# Mutating a minibinder against an Actinomycetes biotin/lipoyl-binding carrier protein

The target is a biotin/lipoyl-binding carrier protein from Actinomycetes.

Target sequence: MAARERVSHRYAAKRNPTSKETGMSDEIRAEMVANVWKITTEVGAEVSEGDTLVILESMKMEIPVVAESEGTVSRIAVNEGDVVQEGDLIAVIG

Starting binder: SMSRREKLEAIADEGVELAEEYGAGSFTEEIAERILREGEEEGLSPAEIVKDLAEFILEEEDNPPMARDLMKYVSREDPELAQEVDEAFDQ

This is the structural model for those sequences.
């Protein structure tokens, strides 16, 4: 049985660019219907691949939405309590 | 557009394919068909039947990633049904 762990906020408050060589932003979108339970990052935060941005809830389980690349959070498109559908924008990195 | 039964069968088929991918040996074609049949006999809604498929994965296979992948499929194919399923879990 997996131990329950408290999700901690991990922010990198750096302004240094850490963008990919391509210069493209990364749009993080919902992959299924879910409720937005917690937003664990903020605009301006520095993130690495795998860092949690938002926690969704579906089927009574928590579903972390993670950064797929390193960069700076430029937008958070959802609010806690929202319902999202597959394809809905959640956040932008870069 | 697909009939109610055809949608349920497609979802069950996706579950069986996911079971092969995840090595979830209890979620067989026979089990999925039984869940569909019994739900229809009991007058369950399509959402309640899909919830039962997902609950089997969660409870009998203890496999949240597989259940999530099934609901990704449902969310893509029928967003309205996917929302109804999630609401059914809240009952």
């Amino acid at each position: 049985m997996a131990a329950r762990e408290r999700v901690s906020h991990r922010y990198a408050a750096k302004r240094n660019p850490t963008s990919k060589e391509t210069g493209m932003s990364d749009e993080i979108r919902a992959e299924m219907v879910a409720n937005v339970w917690k937003i664990t990052t903020e605009v301006g935060a520095e993130v690495s691949e795998g860092d949690t941005l938002v926690i969704l809830e579906s089927m009574k389980m928590e579903i972390p939405v993670v950064a797929e690349s390193e960069g700076t959070v430029s937008r958070i498109a959802v609010n806690e309590g929202d319902v999202v559908q597959e394809g809905d924008l959640i956040a932008v990195i870069g | 557009s697909m009939s109610r039964r055809e949608k349920l069968e497609a979802i069950a088929d996706e579950g069986v394919e996911l079971a092969e991918e995840y090595g979830a040996g209890s979620f067989t074609e026979e089990i999925a068909e039984r869940i569909l049949r019994e739900g229809e006999e009991e007058g369950l809604s399509p959402a309640e039947i899909v919830k039962d498929l997902a609950e089997f994965i969660l409870e009998e296979e203890d496999n949240p990633p597989m259940a999530r992948d099934l609901m990704k499929y449902v969310s893509r194919e029928d967003p309205e049904l996917a929302q109804e399923v999630d609401e059914a879990f809240d009952q």

Every structure and effect here comes from computational prediction, with nothing measured in a lab.

## Round 1: A82L

Binder A82, in helix 5, rests against target V33. In the A82L variant, the predicted bond with the target is far weaker than in the starting design. No reliable bound arrangement emerges. Leucine generally suits a valine neighbour, so the likely problem is a lack of room.

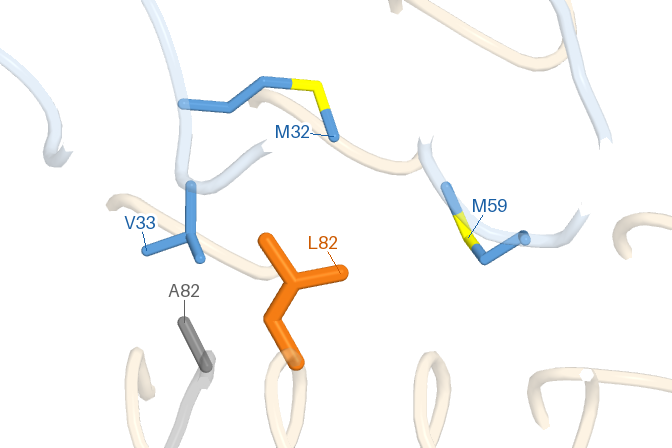
A82L beside target M32, V33 and M59, with the old side chain gray, the new one orange and target residues blue. In every panel, a dashed line is a polar contact in that particular model; a bond that most other predictions lack is treated as absent in the text.

## Round 2: P64W

Binder P64, in helix 4, lies against target M61. The predicted outcome of P64W is a loss of binding. Tryptophan reaches target M59, M61 and I63, but binder R68 loses its packing with target I63, and binder D86 with target S58. The large ring may win its own contacts at the expense of the overall fit.

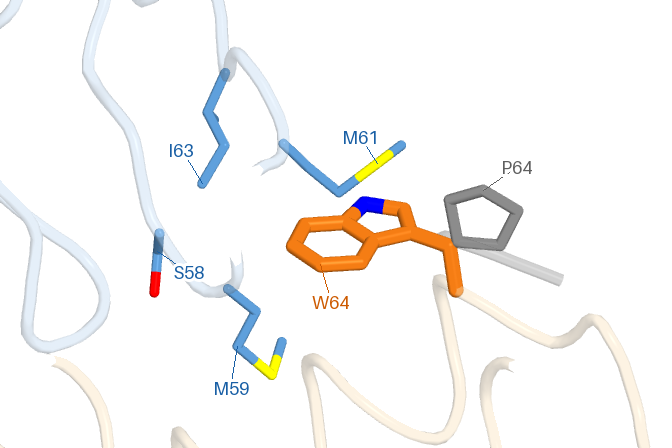
P64W with target S58, M59, M61 and I63.

## Round 3: P64G

The same proline next to target M61 now becomes glycine. The binder bearing P64G is predicted to engage the target more tightly than the starting design does, and it becomes the working design. Glycine only grazes M61, so new contacts don't explain the gain. Removing the rigid ring may let helix 4 settle more comfortably.

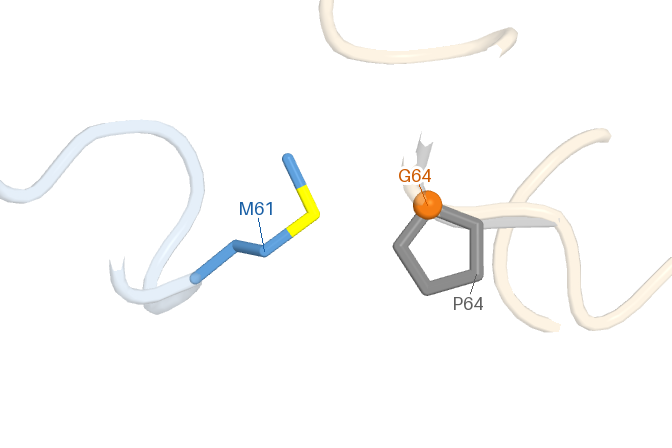
P64G near target M61, with the old binder overlaid on the new pose.

## Round 4: S75V/F89R/D90P

Binder S75 touches target M32 and V33 and hydrogen-bonds to the V33 backbone. In helix 5, F89 contacts target M59, and D90 sits near the like charge of target E57. With S75V/F89R/D90P, the modelled association is far weaker than in the working design.

The complex cannot be placed with confidence, and any of the mutations could be responsible. Valine lacks serine's hydroxyl, arginine puts charge at a hydrophobic contact, and proline can distort a helix.

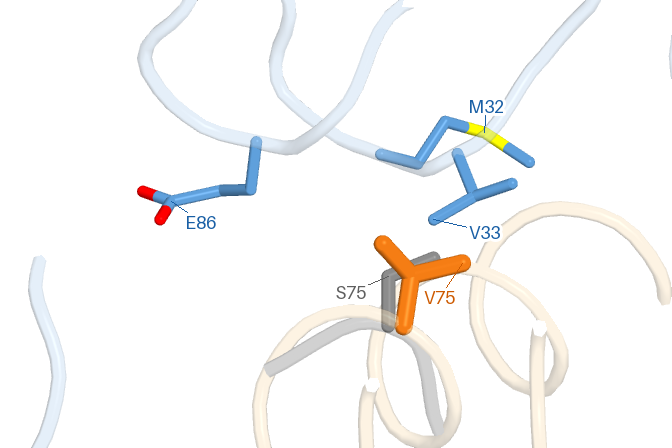
S75V overlaid on the earlier pose, with target M32, V33 and E86.

## Round 5: A67M/S75D/R76H

Along binder helix 4, A67 meets target M59, S75 bonds to the backbone of target V33, and R76 brushes target E86. The computed result of A67M/S75D/R76H is a large loss of binding. There is no dependable structure to inspect. Methionine may crowd M59, or aspartate may fit poorly in serine's place, but the effects can't be separated.

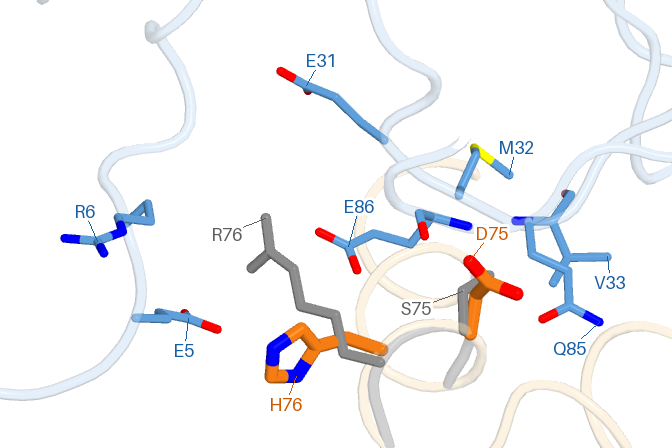
S75D and R76H overlaid on the earlier pose, with target residues including M32, V33 and E86.

## Round 6: Q83L/D86N/D90N

In binder helix 5, Q83 hardly reaches target V33 and V83. D86 hydrogen-bonds to target S58 and the M59 backbone, while D90 lies near target E57. The Q83L/D86N/D90N binder is expected to hold the target more tightly than the working design does, and all three mutations carry forward.

L83 now nestles against target V33 and Q85, N86 touches V33, and both asparagines hydrogen-bond to target N35. Binder L58 and R68 also pick up target M61 and M32, respectively. Neutral amides plausibly relieve repulsion from E57 while leucine adds hydrophobic contact, though no single mutation can take the credit.

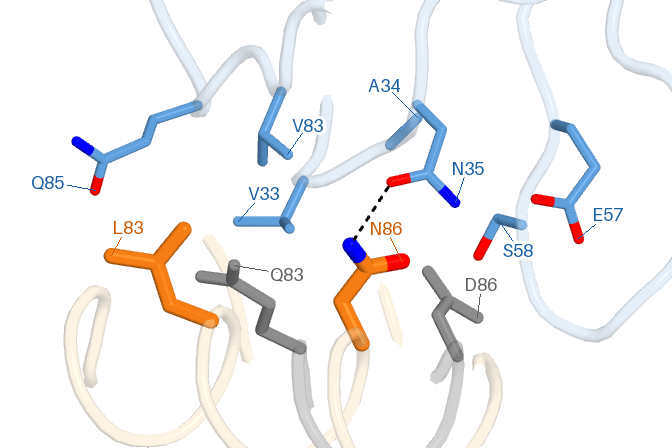
D86N and Q83L with target residues including V33, N35, E57 and Q85.

## Round 7: Y22A/R76Q/N86D

Binder Y22, in helix 1, and R76 have no lasting target contact, while N86 touches target V33 and bonds to N35. In the Y22A/R76Q/N86D variant, predicted binding is weaker than in the working design.

D86 keeps those partners but brings negative charge back beside target E57. Binder Q76 gains target E86, and the binder's P79 backbone bonds to target Q85, yet L83 loses target V33 and N90 loses target N35. Repulsion is a reasonable suspect, although removing Y22 could also affect the binder's fold.

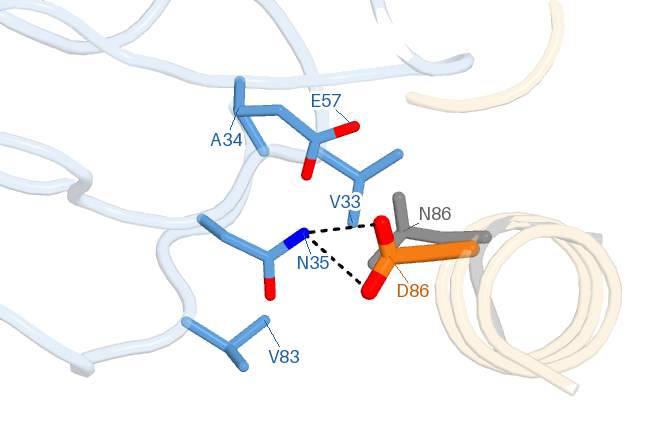
N86D with target V33, A34, N35, E57 and V83.

## Round 8: A67K

The methyl group of binder A67 sits against target M59. The predicted outcome of A67K is a steep drop in binding. Lysine contacts target M59 and M61 and bonds to the M59 backbone, but binder L58 loses both methionines and N90 loses its bond to target N35. The long side chain seems to displace packing that is worth more than what it adds.

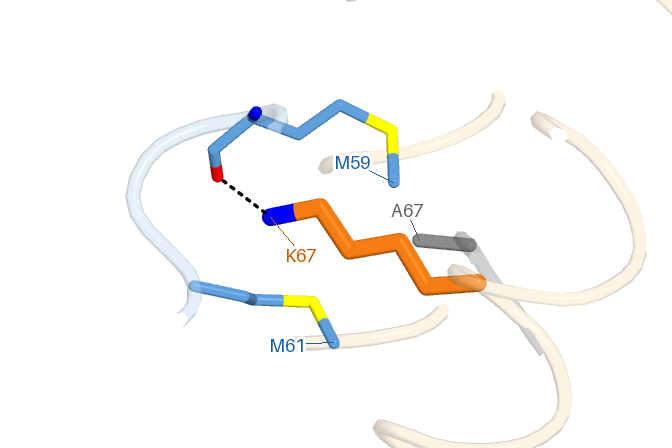
A67K with target M59 and M61.

## Round 9: R68I

Binder R68, in helix 4, lies across target M32 and I63. With R68I, the binder is modelled as engaging the target more tightly than the working design does, so the mutation is kept. Isoleucine retains I63 and contacts target M61 in place of M32. A compact, nonpolar side chain probably suits this greasy patch better than a flexible, charged one.

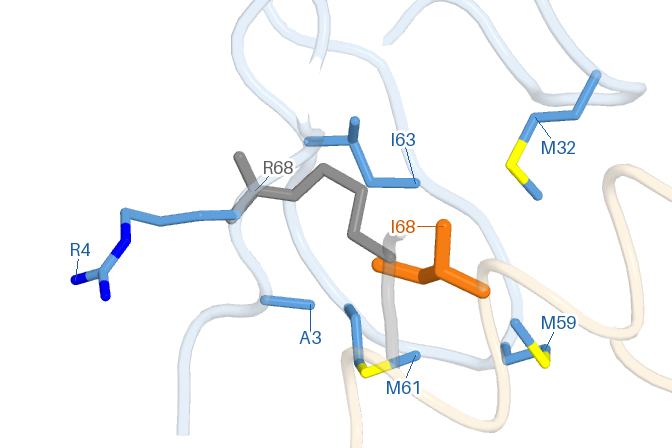
R68I with target residues including M32, M61 and I63.

## Round 10: I68V/P79H/F89V

Binder I68 contacts target M61 and I63, and P79, in helix 5, skims target Q85. F89 leans on target M59 and bonds through its backbone to target K60. For I68V/P79H/F89V, the computed interaction is far weaker than in the working design.

Both valines keep their packing partners, and H79 makes only glancing contact. However, the K60 bond goes, as does the bond from binder N90 to target N35. Target M59 loses binder A67 and M71 while gaining A54, and A67 moves to target M61. The smaller side chains may disturb the fit around M59.

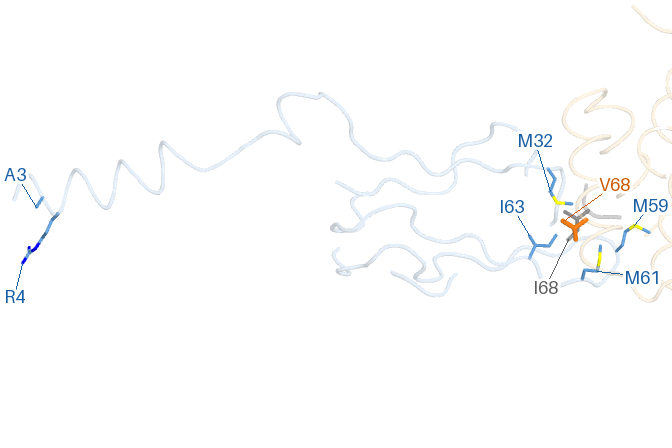
I68V with target residues including M59, M61 and I63.

## Round 11: F27I/M71F/N86M

Binder F27 is a loop residue without steady target contact. M71, in helix 4, touches target M59, and N86 meets target V33 and N35. The expected result of F27I/M71F/N86M is a loss of binding.

F71 spreads over target M32, V33 and M59, and M86 over target V33, A34, N35 and V83. Yet binder L58 and A67 lose M59, and positions 86 and 90 no longer hydrogen-bond to N35. Broader hydrophobic contact apparently fails to replace those interactions.

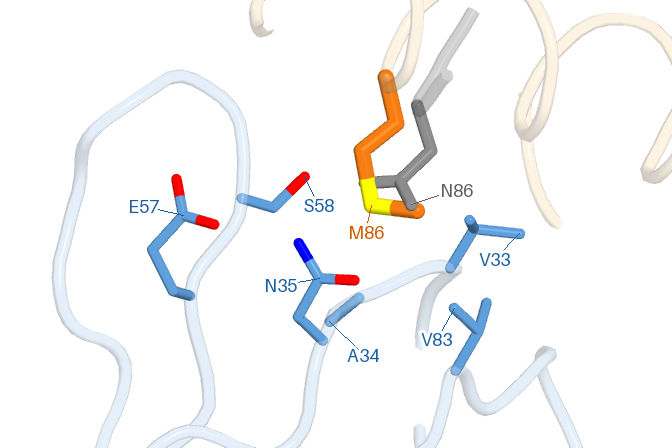
N86M with target residues including V33, A34, N35 and V83.

## Round 12: G64P/L83Q/N90D

These mutations restore starting residues where binder G64 grazes target M61, L83 touches target V33, and N90 bonds to target N35. The G64P/L83Q/N90D binder is predicted to grip less tightly than the working design does.

Proline regains M61, glutamine shifts to target V83, and aspartate again sits near target E57. Binder N86 trades its N35 bond for bonds to target S58 and the V33 backbone. The result agrees with rounds 3 and 6, without showing which reversal costs most.

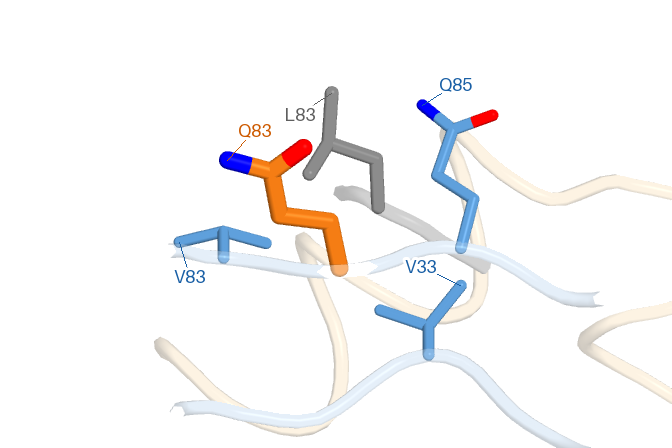
L83Q with target V33, V83 and Q85.

## Round 13: A82L

Binder A82 still rests on target V33, now with a changed set of neighbours. In this A82L variant, the predicted bond with the target is far weaker than in the working design.

Leucine does contact V33, but binder N86 moves from target V33 and N35 toward S58 and the M59 backbone, and binder L58 loses target M59. Together with round 1, this suggests that bulk at position 82 nudges helix 5 out of place.

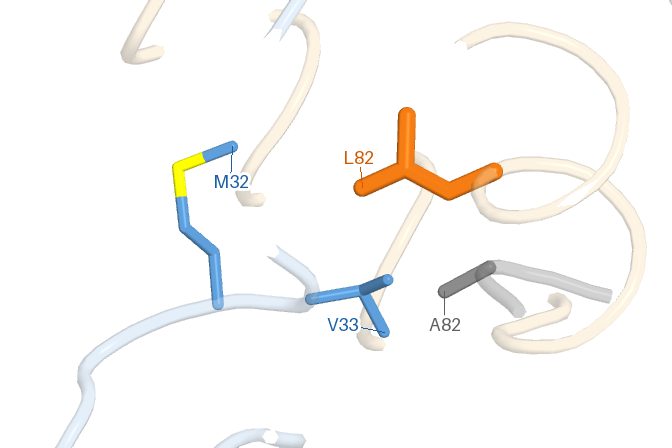
A82L with target M32 and V33.

## Round 14: K72R/A82I/L83A

Binder K72, in helix 4, touches target M32 and forms a salt bridge with target E31, while A82 and L83 both contact target V33. The modelled outcome of K72R/A82I/L83A is a large loss of binding. No convincing docked arrangement appears. Crowding at position 82 would fit both A82L results, although trimming L83 or reshaping the salt bridge could contribute.

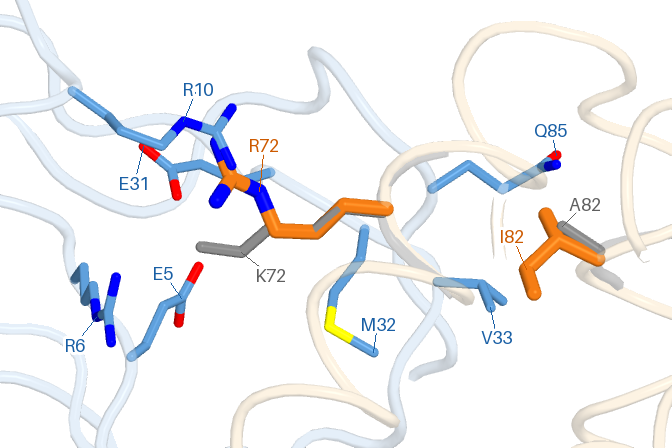
K72R and A82I overlaid on the earlier pose, with target residues including E31, M32 and V33.

## Round 15: I68Y/P79A/N86Y

Binder I68 sits on target M61 and I63, P79 just reaches target Q85, and N86 meets target V33 and N35. The binder carrying I68Y/P79A/N86Y is expected to engage far less tightly than the working design does. Its position on the target is too uncertain to assign contacts. The tyrosines may be too large for sites that accommodate isoleucine and asparagine.

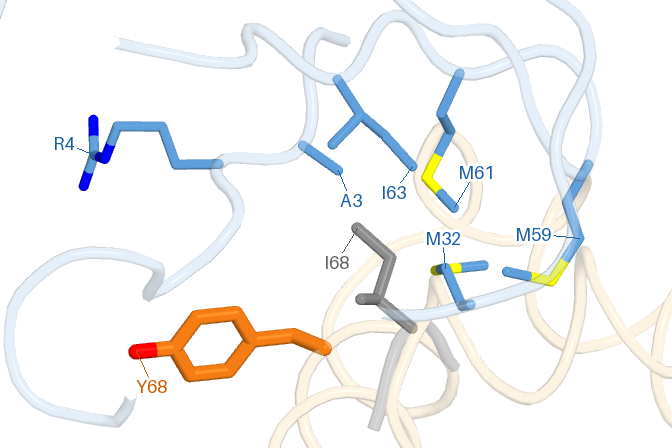
I68Y overlaid on the earlier pose, with target residues including M32, M61 and I63.

## Round 16: E21R

Binder E21, in helix 1, makes no consistent contact with the target. In the E21R variant, computed binding is about as strong as in the working design, which stays unchanged. Arginine finds no steady partner either, which probably explains why reversing the charge matters so little.

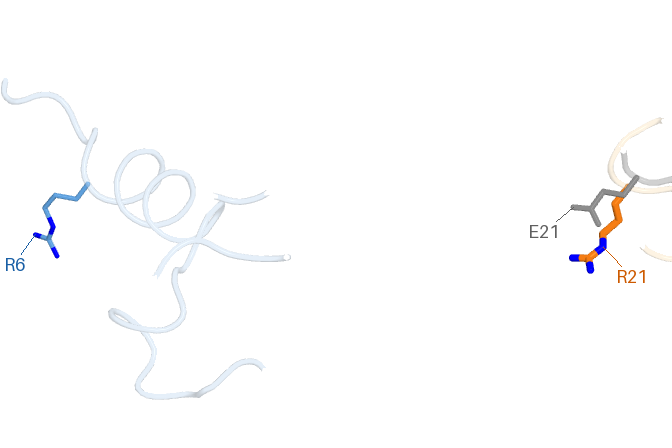
E21R with target R6.

## Round 17: N86Q

Binder N86 touches target V33 and hydrogen-bonds to target N35. The predicted outcome of N86Q is no real change in binding, so asparagine stays. Glutamine keeps both interactions, reaches target A34, and bonds to target S58 and the E57 backbone. Either neutral amide seems to serve, and the extra contacts may be offset by the cost of ordering a longer side chain.

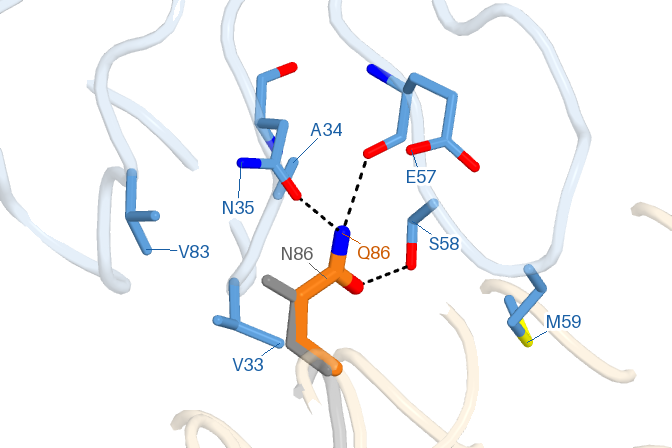
N86Q with target residues including V33, A34, N35, E57 and S58.

## Round 18: G64Y/A67I/S75F

Binder G64 skims target M61, A67 contacts target M59, and S75 touches target M32 while bonding to the V33 backbone. With G64Y/A67I/S75F, the binder is predicted to hold the target far less tightly than the working design does. No trustworthy complex emerges. Enlarging three small residues along helix 4 probably blocks its close approach, and phenylalanine cannot supply serine's hydrogen bond.

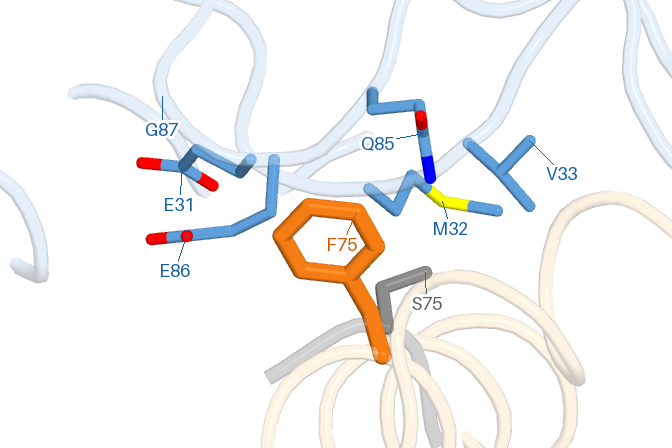
S75F overlaid on the earlier pose, with target residues including M32, V33 and E86.

## Round 19: A54I/A67R/S75A

Binder A54, in helix 3, lightly touches target M59, A67 rests against that same methionine, and S75 bonds to the backbone of target V33. In the A54I/A67R/S75A variant, the modelled association is far weaker than in the working design.

The binder shifts on the target. I54 contacts M59, and R67 touches target M59 and M61 and bonds to the M59 backbone. Meanwhile, A75 has no steady contact and binder L58 loses both methionines. The resemblance to A67K points toward position 67, though the missing hydroxyl may matter too.

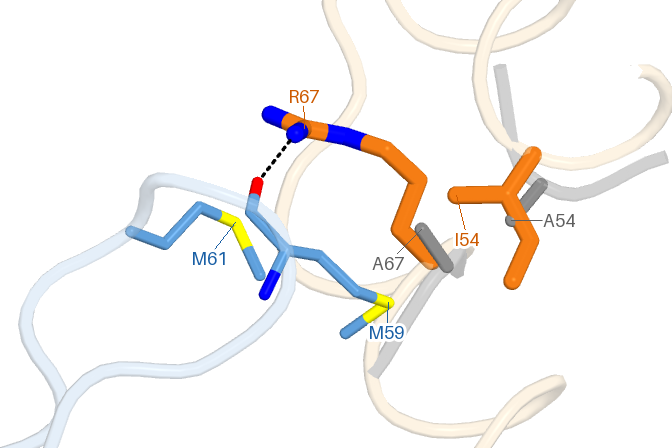
A67R and A54I with target M59 and M61.

## The final design

The best design overall is P64G/R68I/Q83L/D86N/N90N, which combines rounds 3, 6 and 9. It is predicted to bind far better than the starting binder, and its interface is modelled with confidence.

Final sequence: SMSRREKLEAIADEGVELAEEYGAGSFTEEIAERILREGEEEGLSPAEIVKDLAEFILEEEDNGPMAIDLMKYVSREDPELALEVNEAFNQ

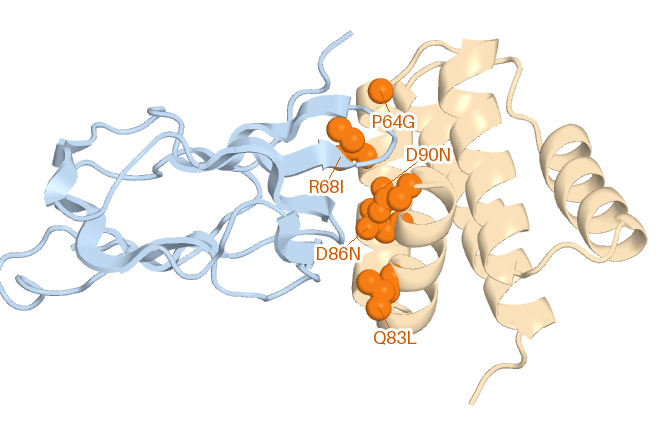
The whole final complex, with the target pale blue, the binder pale orange and side chains that differ from the start as orange spheres.

## What this target wants from a binder

The predictions favor a close, nonpolar fit around target M59, M61 and I63. Binder L58, A67, M71 and F89 surround M59, while L58 and I68 cover M61 and I68 reaches I63. Isoleucine at 68 and glycine at 64 each help as single mutations.

Around target E31, M32 and V33, the favored design has K72 for the salt bridge, S75 for the hydrogen bond to the target backbone, and A82 and L83 against V33. Positions 72, 75 and 83 change only alongside others, so their individual requirements are less certain. Near target N35 and E57, the predictions favor neutral amides: asparagine or glutamine at binder position 86, and asparagine at 90.

They argue against bulk at binder positions 64 and 82, long charged side chains at 67 and, more tentatively, acids at 86 and 90. Be especially wary of a larger residue that gains contacts of its own while pulling binder L58 off the target's methionines or breaking the hydrogen bonds to target N35.